# Side-chain swaps in a nanobody against a PqqD family protein

The target is a PqqD family protein from Eubacteriales.

Target sequence: MKLKKEMLTHFMDGSQVMVSTDKDVFSGIVTSNKTAAFIIDCLKEETTPDDIKKAMFDKYDAPMDIISSDVDDVISKLRSIGVIDE

Starting nanobody sequence: QVQLVESGGGLVQAGGSLRLSCTASGRIFSKLDMAWFRQAPGKEREFLATVESIGDRTYYMDSVKGRFTISRDKGKNTVYLQMDSLKPEDTAVYYCTADWPGLVRVKYWGQGTQVTVSS

Predicted structure:
């Protein structure tokens, strides 16, 4: 799984903003905190939910069940707005 | 893909009424907080009213409270702004917005519909 190629990110004021260069792909604006931005950055290359969870666990000193829930929620939302290539 | 389409704008005399509609495409409408904003010429965009996805709670700016009513029809994926007792200062482009809060916050804006209130 990977972000669609039209997706662009820009980091400002502690938040990541994501938009699409093609409004037929995605017409909204995504704003993410630093934690969600890390997950989105992992999706810039071909990856899996499990690999993202491992990367989160290695970077953040947080329980795996919290990490797993956050990763699954972010991926689910990104799929539902149509920005993921499966 | 979510898209917001406003309608119901136009020219109306002061003291009159208009009902704006905003239809959202897509399956996630029930998860979205819906809101109306407006922008008068030469002014910044201002928030007017919102209806929350959970419980359909509503909030209004004082400038429109008692004159404007926001409502939603989840079966039609539509939010409304009923505008009564219109004044010339209500002249603006009215924008529908949709907001999906969370770690990843997603926001959509409509293209806007013109409302012109003549004296």
């Amino acid at each position: 799984m990977k972000l669609k190629k039209e997706m662009l990110t820009h980091f400002m004021d502690g938040s990541q903003v994501m938009v699409s260069t093609d409004k037929d792909v995605f017409s909204g604006i995504v704003t993410s905190n630093k934690t969600a931005a890390f997950i989105i950055d992992c999706l810039k290359e071909e990856t899996t939910p499990d690999d993202i969870k491992k990367a989160m666990f290695d970077k953040y000193d947080a329980p795996m069940d919290i990490i797993s829930s956050d990763v699954d929620d972010v991926i689910s939302k990104l799929r539902s707005i149509g920005v993921i290539d499966e | 893909q979510v898209q917001l389409v406003e309608s119901g704008g136009g020219l109306v005399q002061a003291g009159g009424s208009l009902r704006l509609s905003c239809t959202a495409s897509g399956r996630i409408f029930s998860k979205l907080d819906m809101a109306w904003f407006r922008q008068a010429p030469g002014k910044e965009r201002e928030f007017l009213a919102t209806v929350e996805s959970i419980g359909d709670r509503t909030y209004y700016m004082d400038s429109v409270k008692g004159r404007f009513t926001i409502s939603r029809d989840k079966g039609k994926n539509t939010v409304y702004l009923q505008m009564d007792s219109l004044k010339p200062e209500d002249t603006a482009v009215y924008y529908c917005t949709a907001d999906w809060p969370g770690l990843v916050r997603v926001k959509y804006w409509g293209q806007g519909t013109q409302v012109t209130v003549s004296s």

All structures and binding changes described here are computed predictions for each variant, not measurements.

## The binder's CDR3 and CDR2 loops

The first mutant, Val106Leu in the binder's CDR3 (numbered sequentially along the chain), is predicted to be strongly affinity-reducing. In the starting design, which serves as the template, Val106 rests against target Phe26, Lys77 and Ile81. Leucine is also hydrophobic, but it is longer and branches farther from the backbone. The mutant cannot be placed reliably on the target, which suggests a site sensitive to shape.

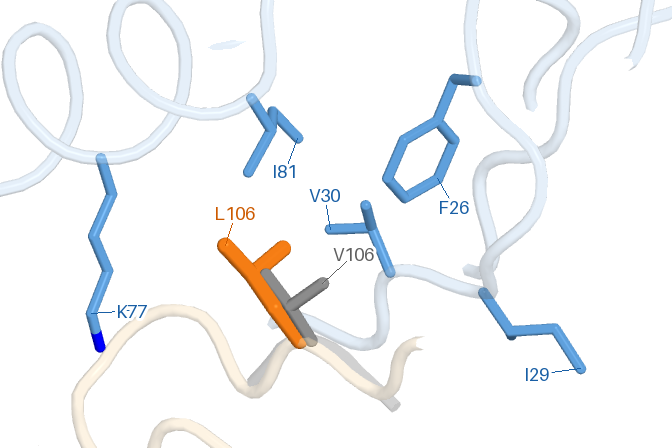
Val106Leu beside target Phe26, Ile29, Val30, Lys77 and Ile81, with the old side chain gray, the new one orange and target residues blue. These views use one predicted model apiece and draw its polar contacts as dashes; the text follows the consensus of the predictions, so the two can differ.

The modelled interface of Gly102Lys is likely far worse than that of the template. Binder Gly102 only grazes target Lys77, and the lysine mutant has no dependable bound arrangement. The swap may bring like charges together, or it may remove backbone freedom that the loop needs.

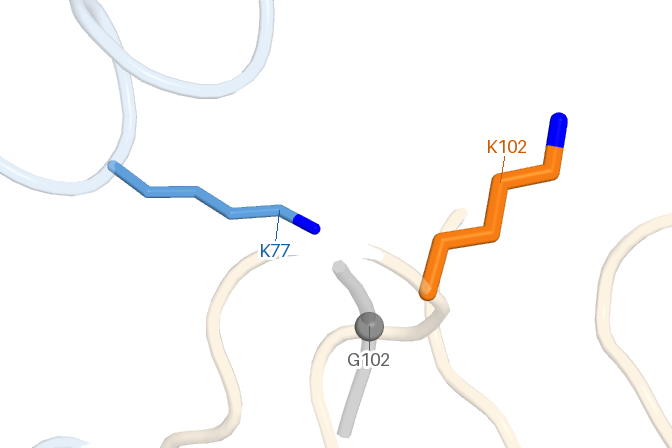
Gly102Lys shown with target Lys77.

Versus the template, the Ile54Thr mutant is predicted to be the stronger binder. This CDR2 position makes no consistent contact with the target as either isoleucine or the smaller, polar threonine, so the contacts do not explain the gain. The swap is carried forward in the new template.

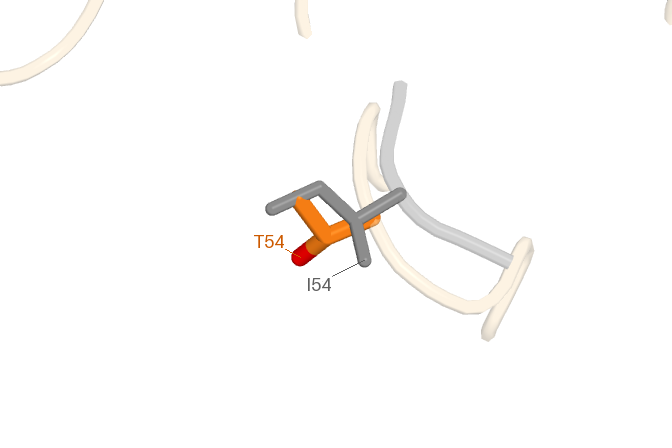
Ile54Thr, with no target residue near enough to be drawn.

## CDR3 along the target's strand and helices

With Arg105Val in place, predicted binding falls sharply. Binder Arg105 forms a main-chain hydrogen bond with the backbone of target Thr31, in a strand, whereas the valine mutant finds no convincing position. Valine could in principle make the same bond, so the arginine side chain may contribute in a way these contacts do not reveal.

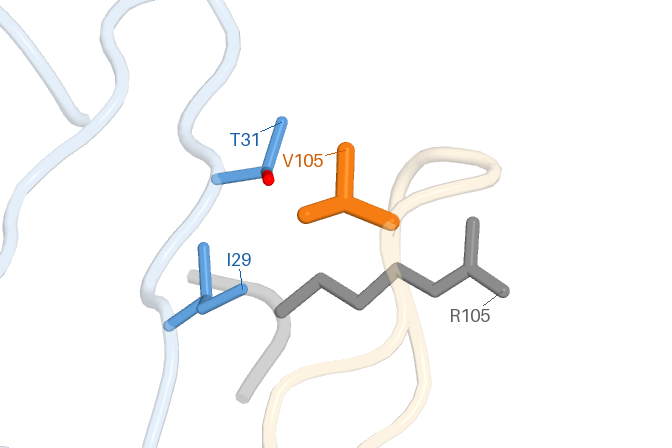
Arg105Val laid onto the template's pose, with target Ile29 and Thr31.

The computed verdict on Val106Met is much worsened binding. Methionine puts a long, flexible chain where the compact valine meets target Phe26, Lys77 and Ile81, and the geometry of the complex becomes uncertain. As with leucine, hydrophobic character alone appears insufficient here.

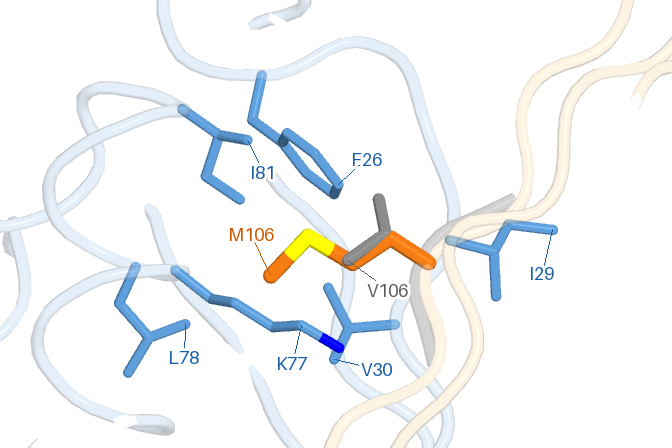
Val106Met among target Phe26, Ile29, Val30, Lys77, Leu78 and Ile81.

The Trp100Asp mutant is classed by prediction as strongly affinity-reducing. Binder Trp100 lies across target Lys77, Ser80 and Ile81, on a helix. Aspartate trades that packing for a salt bridge with target Lys77. The charges are complementary, but an ion pair apparently cannot replace the broad surface covered by the indole ring.

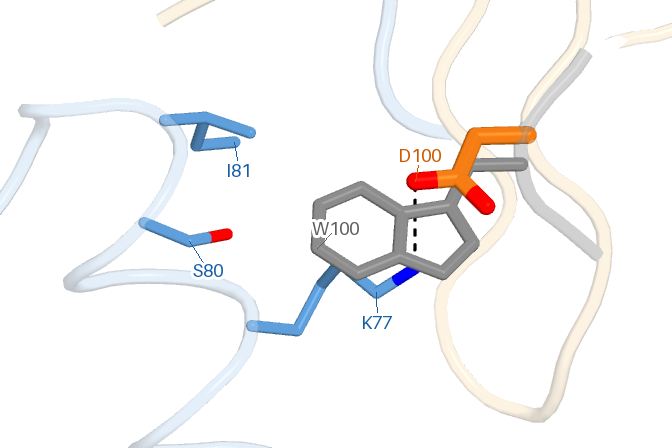
Trp100Asp shown with target Lys77, Ser80 and Ile81.

For Val106Thr, the predicted interface is much poorer than the template's. Threonine nearly matches valine in size and branching, yet no trustworthy complex emerges. It presents a hydroxyl in place of a methyl group near target Phe26 and Ile81, so the site probably requires nonpolar character as well as a compact shape.

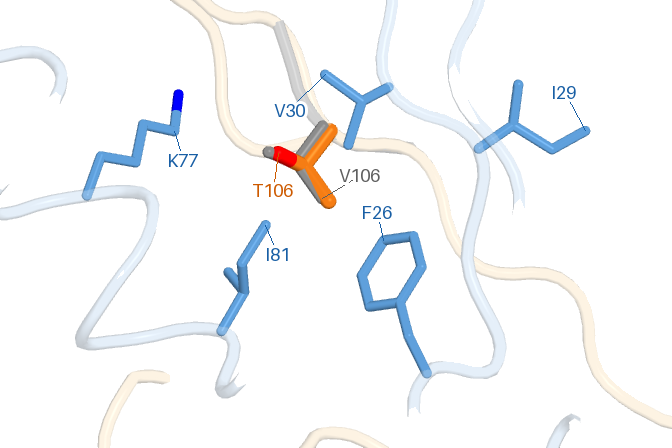
Val106Thr among target Phe26, Ile29, Val30, Lys77 and Ile81.

Compared with the template, Arg105Thr is expected to be the weaker binder. The main-chain bond to target Thr31 survives. Elsewhere, binder Trp100 gains a backbone hydrogen bond to target Lys77, while binder Val2 loses its backbone bond to target Ser27. Keeping the strand pairing is evidently not enough, and arginine may help to set how the nanobody sits.

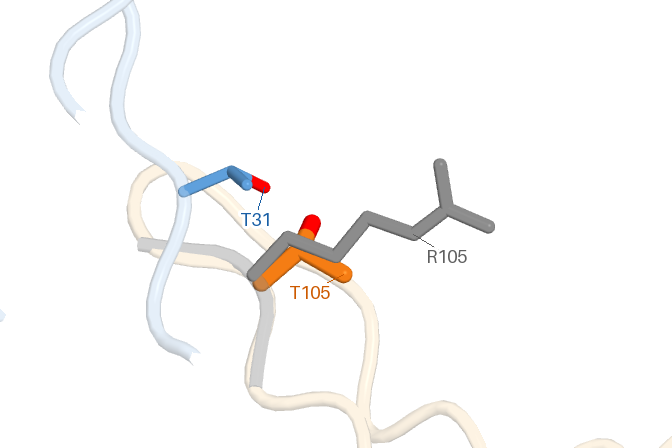
Arg105Thr shown with target Thr31.

With Val104Thr in the binder, modelled binding drops steeply. Val104 nestles against target Val74 and Lys77, and its backbone hydrogen-bonds to that lysine. The threonine mutant has no well-defined placement. Since the shape hardly changes, the cost of burying a hydroxyl against nonpolar surface is a plausible cause.

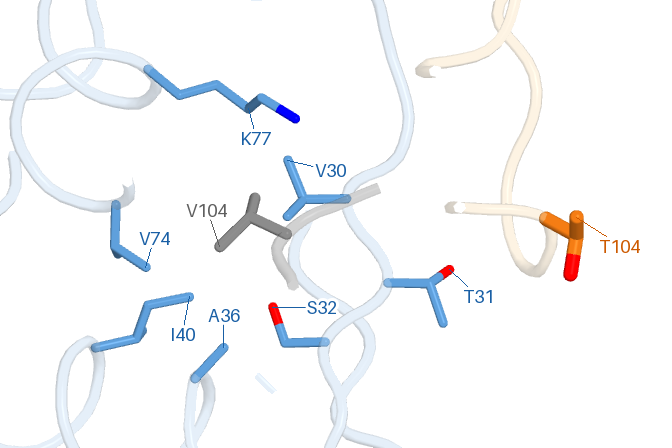
Val104Thr laid onto the template's pose, with target Val30, Thr31, Ser32, Ala36, Ile40, Val74 and Lys77.

## CDR3 at the target's loops

For Tyr108Arg, the verdict is a large predicted loss of binding. Binder Tyr108 lies against target Phe26 and Gly28, where a flat ring suits an aromatic neighbor and the exposed backbone of a glycine. Flexible, charged arginine probably cannot reproduce that fit, although its complex is too uncertain for new contacts to be assigned.

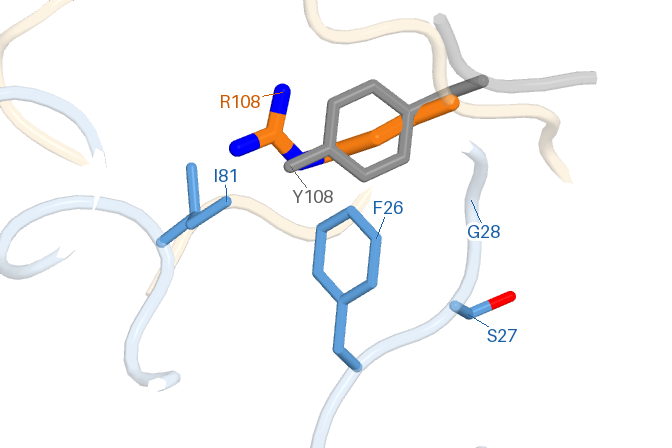
Tyr108Arg beside target Phe26, Ser27, Gly28 and Ile81.

The Leu103Pro mutant is predicted to be affinity-enhancing. Binder Leu103 leans on target Asp70 and Val74, whereas proline instead makes a main-chain hydrogen bond with the backbone of target Asn33. Binder Val106 also loses its packing against target Lys77. Proline has no amide hydrogen, so it must accept the new bond through its carbonyl, and its ring may favor a suitable loop shape. The swap joins Ile54Thr in the template.

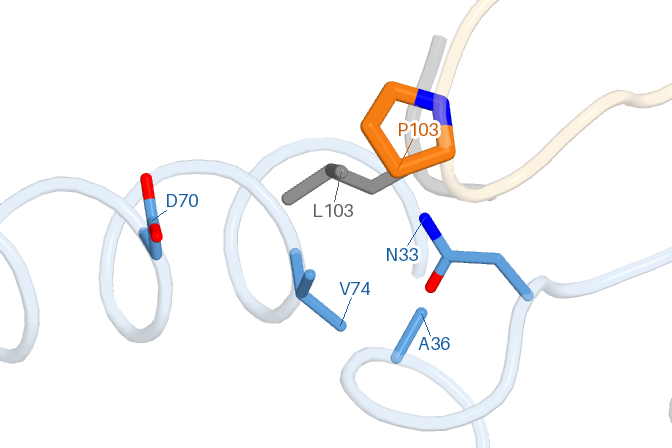
Leu103Pro shown with target Asn33, Ala36, Asp70 and Val74.

## The surface around target Phe26, Lys77 and Ile81

The computed interface of Val106Phe is likely far worse than that of the updated template. Binder Val106 now sits against target Phe26, Val30 and Ile81, all nonpolar. The phenylalanine mutant cannot be positioned with confidence, presumably because the ring is too bulky for the space between them.

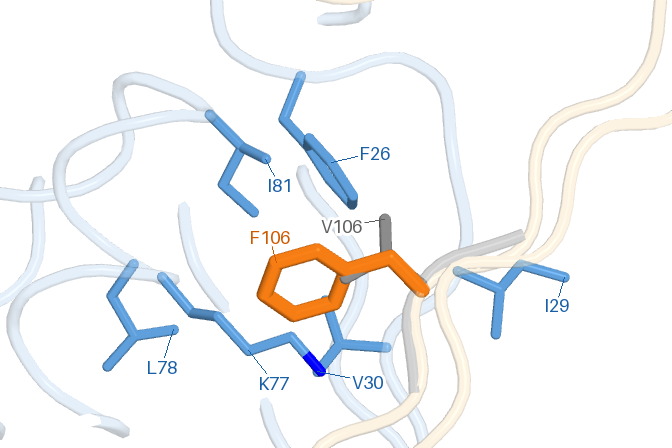
Val106Phe among target Phe26, Ile29, Val30, Lys77, Leu78 and Ile81.

Against the template, Gly102Glu is modelled as the weaker binder. Where glycine only brushes target Lys77, glutamate makes a backbone hydrogen bond to it, and binder Pro103 gains packing against target Asp73, Val74 and Lys77. However, binder Pro103 loses its bond to target Asn33, binder Pro101 its bond to target Lys77, and binder Trp100 its contact with target Ser80. Since side chains of either charge fare worse at position 102, glycine's small size or flexibility probably matters more than electrostatics.

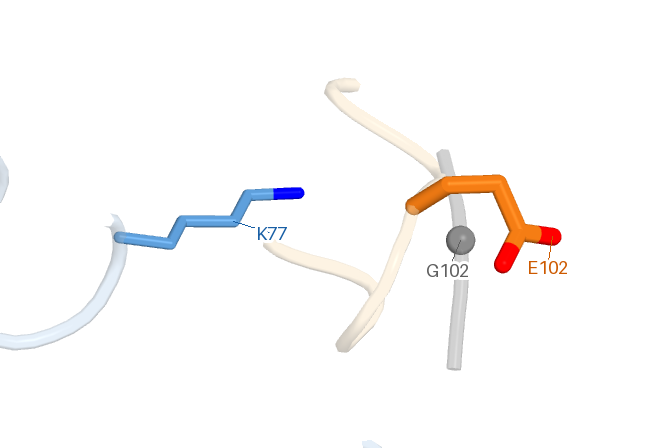
Gly102Glu shown with target Lys77.

With Val106Lys in place, expected binding falls a long way. The swap directs a long, charged chain toward valine's nonpolar partners, target Phe26, Val30 and Ile81, with the positive target Lys77 nearby. No reliable complex results, and both size and charge are likely to contribute.

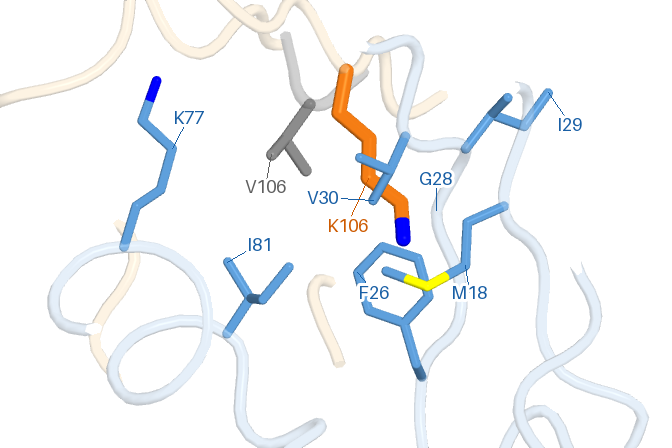
Val106Lys laid onto the template's pose, with target Met18, Phe26, Gly28, Ile29, Val30, Lys77 and Ile81.

The prediction for Trp100Leu is greatly worsened binding. Tryptophan covers target Lys77, Ser80 and Ile81, while leucine makes only glancing contact with the lysine and isoleucine. A medium-sized aliphatic chain seems to lack the reach and flat area needed on this helix.

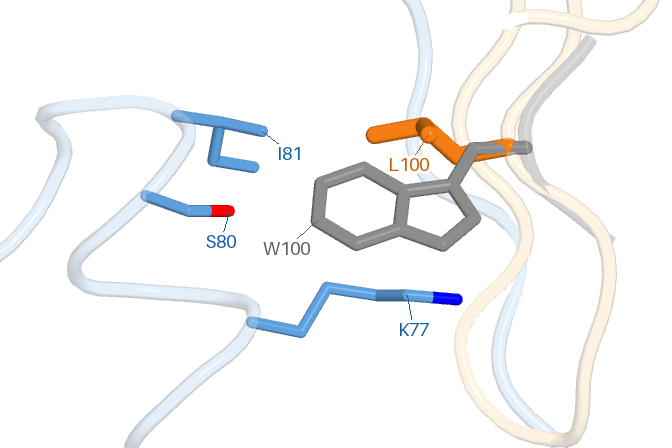
Trp100Leu beside target Lys77, Ser80 and Ile81.

Val106Leu, now made on the template carrying Thr54 and Pro103, is again classed as strongly reducing predicted affinity. This time the contacts can be read. Leucine touches target Phe26, Lys77 and Ile81 but gives up valine's packing against target Val30. Binder Gln1 gains a hydrogen bond to the backbone of target Asp24, while binder Trp100 comes away from target Ser80 and Ile81. The extra bulk may therefore be accommodated at the tryptophan's expense.

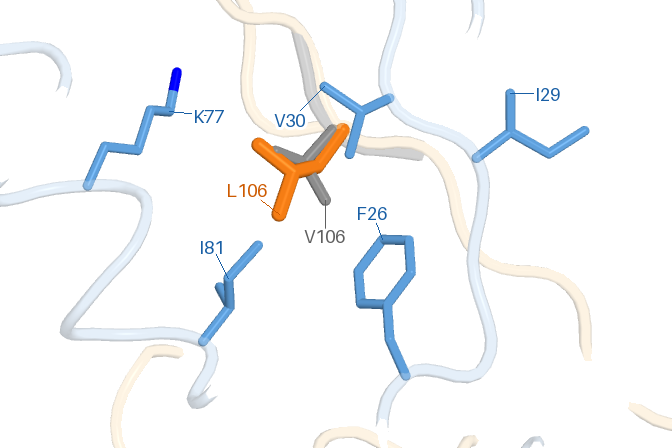
Val106Leu among target Phe26, Ile29, Val30, Lys77 and Ile81.

The interface predicted for Trp100Val is far poorer than the template's. The small, branched valine is unlikely to span target Lys77, Ser80 and Ile81 as tryptophan does, and the mutant has no credible docking position. Together with aspartate and leucine, it points to a need for a large ring here.

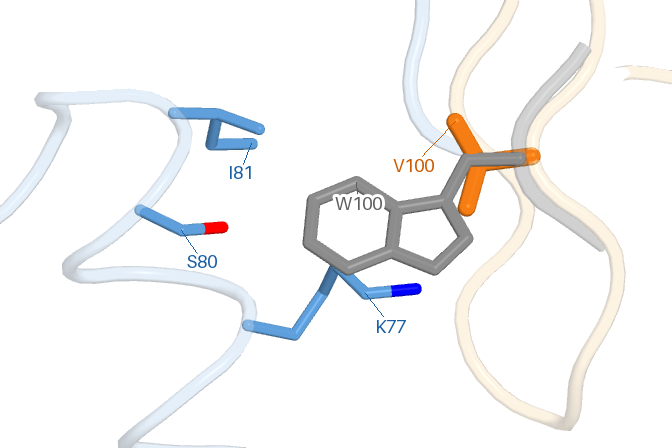
Trp100Val shown with target Lys77, Ser80 and Ile81.

## The flanks of the target's strand

Versus the template, the Tyr108His mutant is predicted to be much the weaker binder. Histidine keeps tyrosine's contacts with target Phe26 and Gly28, but binder Val2 loses its backbone hydrogen bond to target Ser27. The smaller, more polar ring may support this corner less well, though the contacts explain so large a loss only in part.

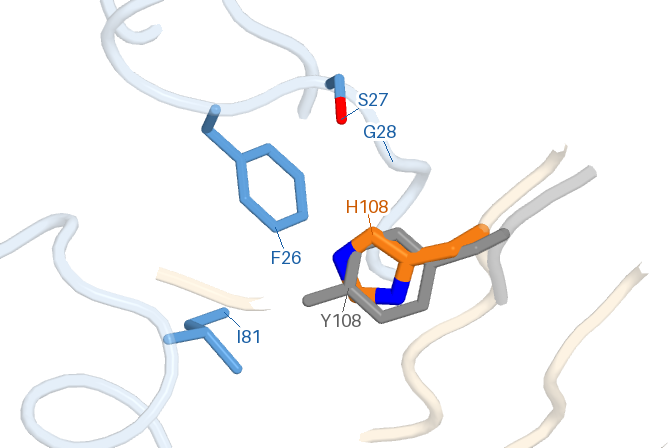
Tyr108His beside target Phe26, Ser27, Gly28 and Ile81.

With Pro103Arg in place, predicted binding stays about level. Arginine retains the main-chain bond to target Asn33, adds packing against target Ala36, Asp70 and Val74, and forms a salt bridge with that aspartate. The backbone bond thus does not require proline. The added contacts may be offset by the cost of ordering and desolvating a long, charged chain, and the template keeps Pro103.

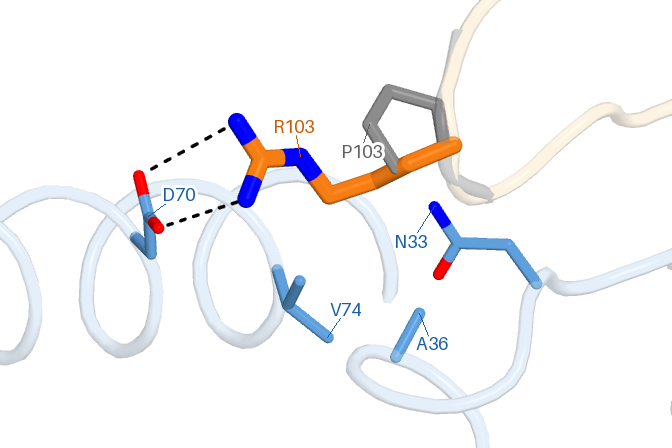
Pro103Arg shown with target Asn33, Ala36, Asp70 and Val74.

## The whole interface

The best design overall carries Ile54Thr and Leu103Pro. It is predicted to bind far better than the starting nanobody, and its interface is modelled with confidence.

Final nanobody sequence: QVQLVESGGGLVQAGGSLRLSCTASGRIFSKLDMAWFRQAPGKEREFLATVESTGDRTYYMDSVKGRFTISRDKGKNTVYLQMDSLKPEDTAVYYCTADWPGPVRVKYWGQGTQVTVSS

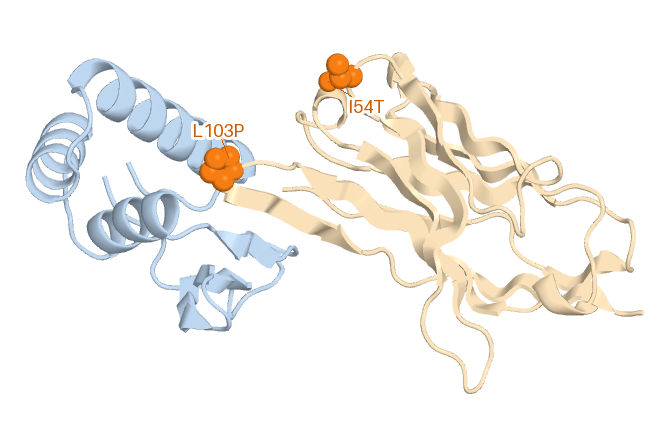
The final complex, with the target pale blue, the binder pale orange and the side chains that differ from the start as orange spheres.

The predictions favor a binder whose CDR3 pairs its main chain with the target's, joining binder positions 103, 105 and 107 to target Asn33, Thr31 and Ile29, respectively. Further hydrogen bonds link the backbones of binder Pro101 and Val104 to target Lys77, and that of binder Val2 to target Ser27.

Around these bonds, the favored side chains are large aromatics at the ends and compact hydrophobes between them. Binder Trp100 covers target Lys77, Ser80 and Ile81, and binder Tyr108 lies on target Phe26 and Gly28. Binder Val104 fits against target Val74 and Lys77, and binder Val106 against target Phe26, Val30 and Ile81. Binder position 103 accepts proline or arginine about equally, and threonine is preferred to isoleucine at 54 for reasons the contacts leave open.

In the binder, the predictions argue against shrinking Trp100, exchanging Tyr108 for histidine or arginine, adding polarity at 104 or 106, or enlarging Val106 by even one carbon. They also disfavor a charged residue in place of Gly102 and a short, branched one in place of Arg105.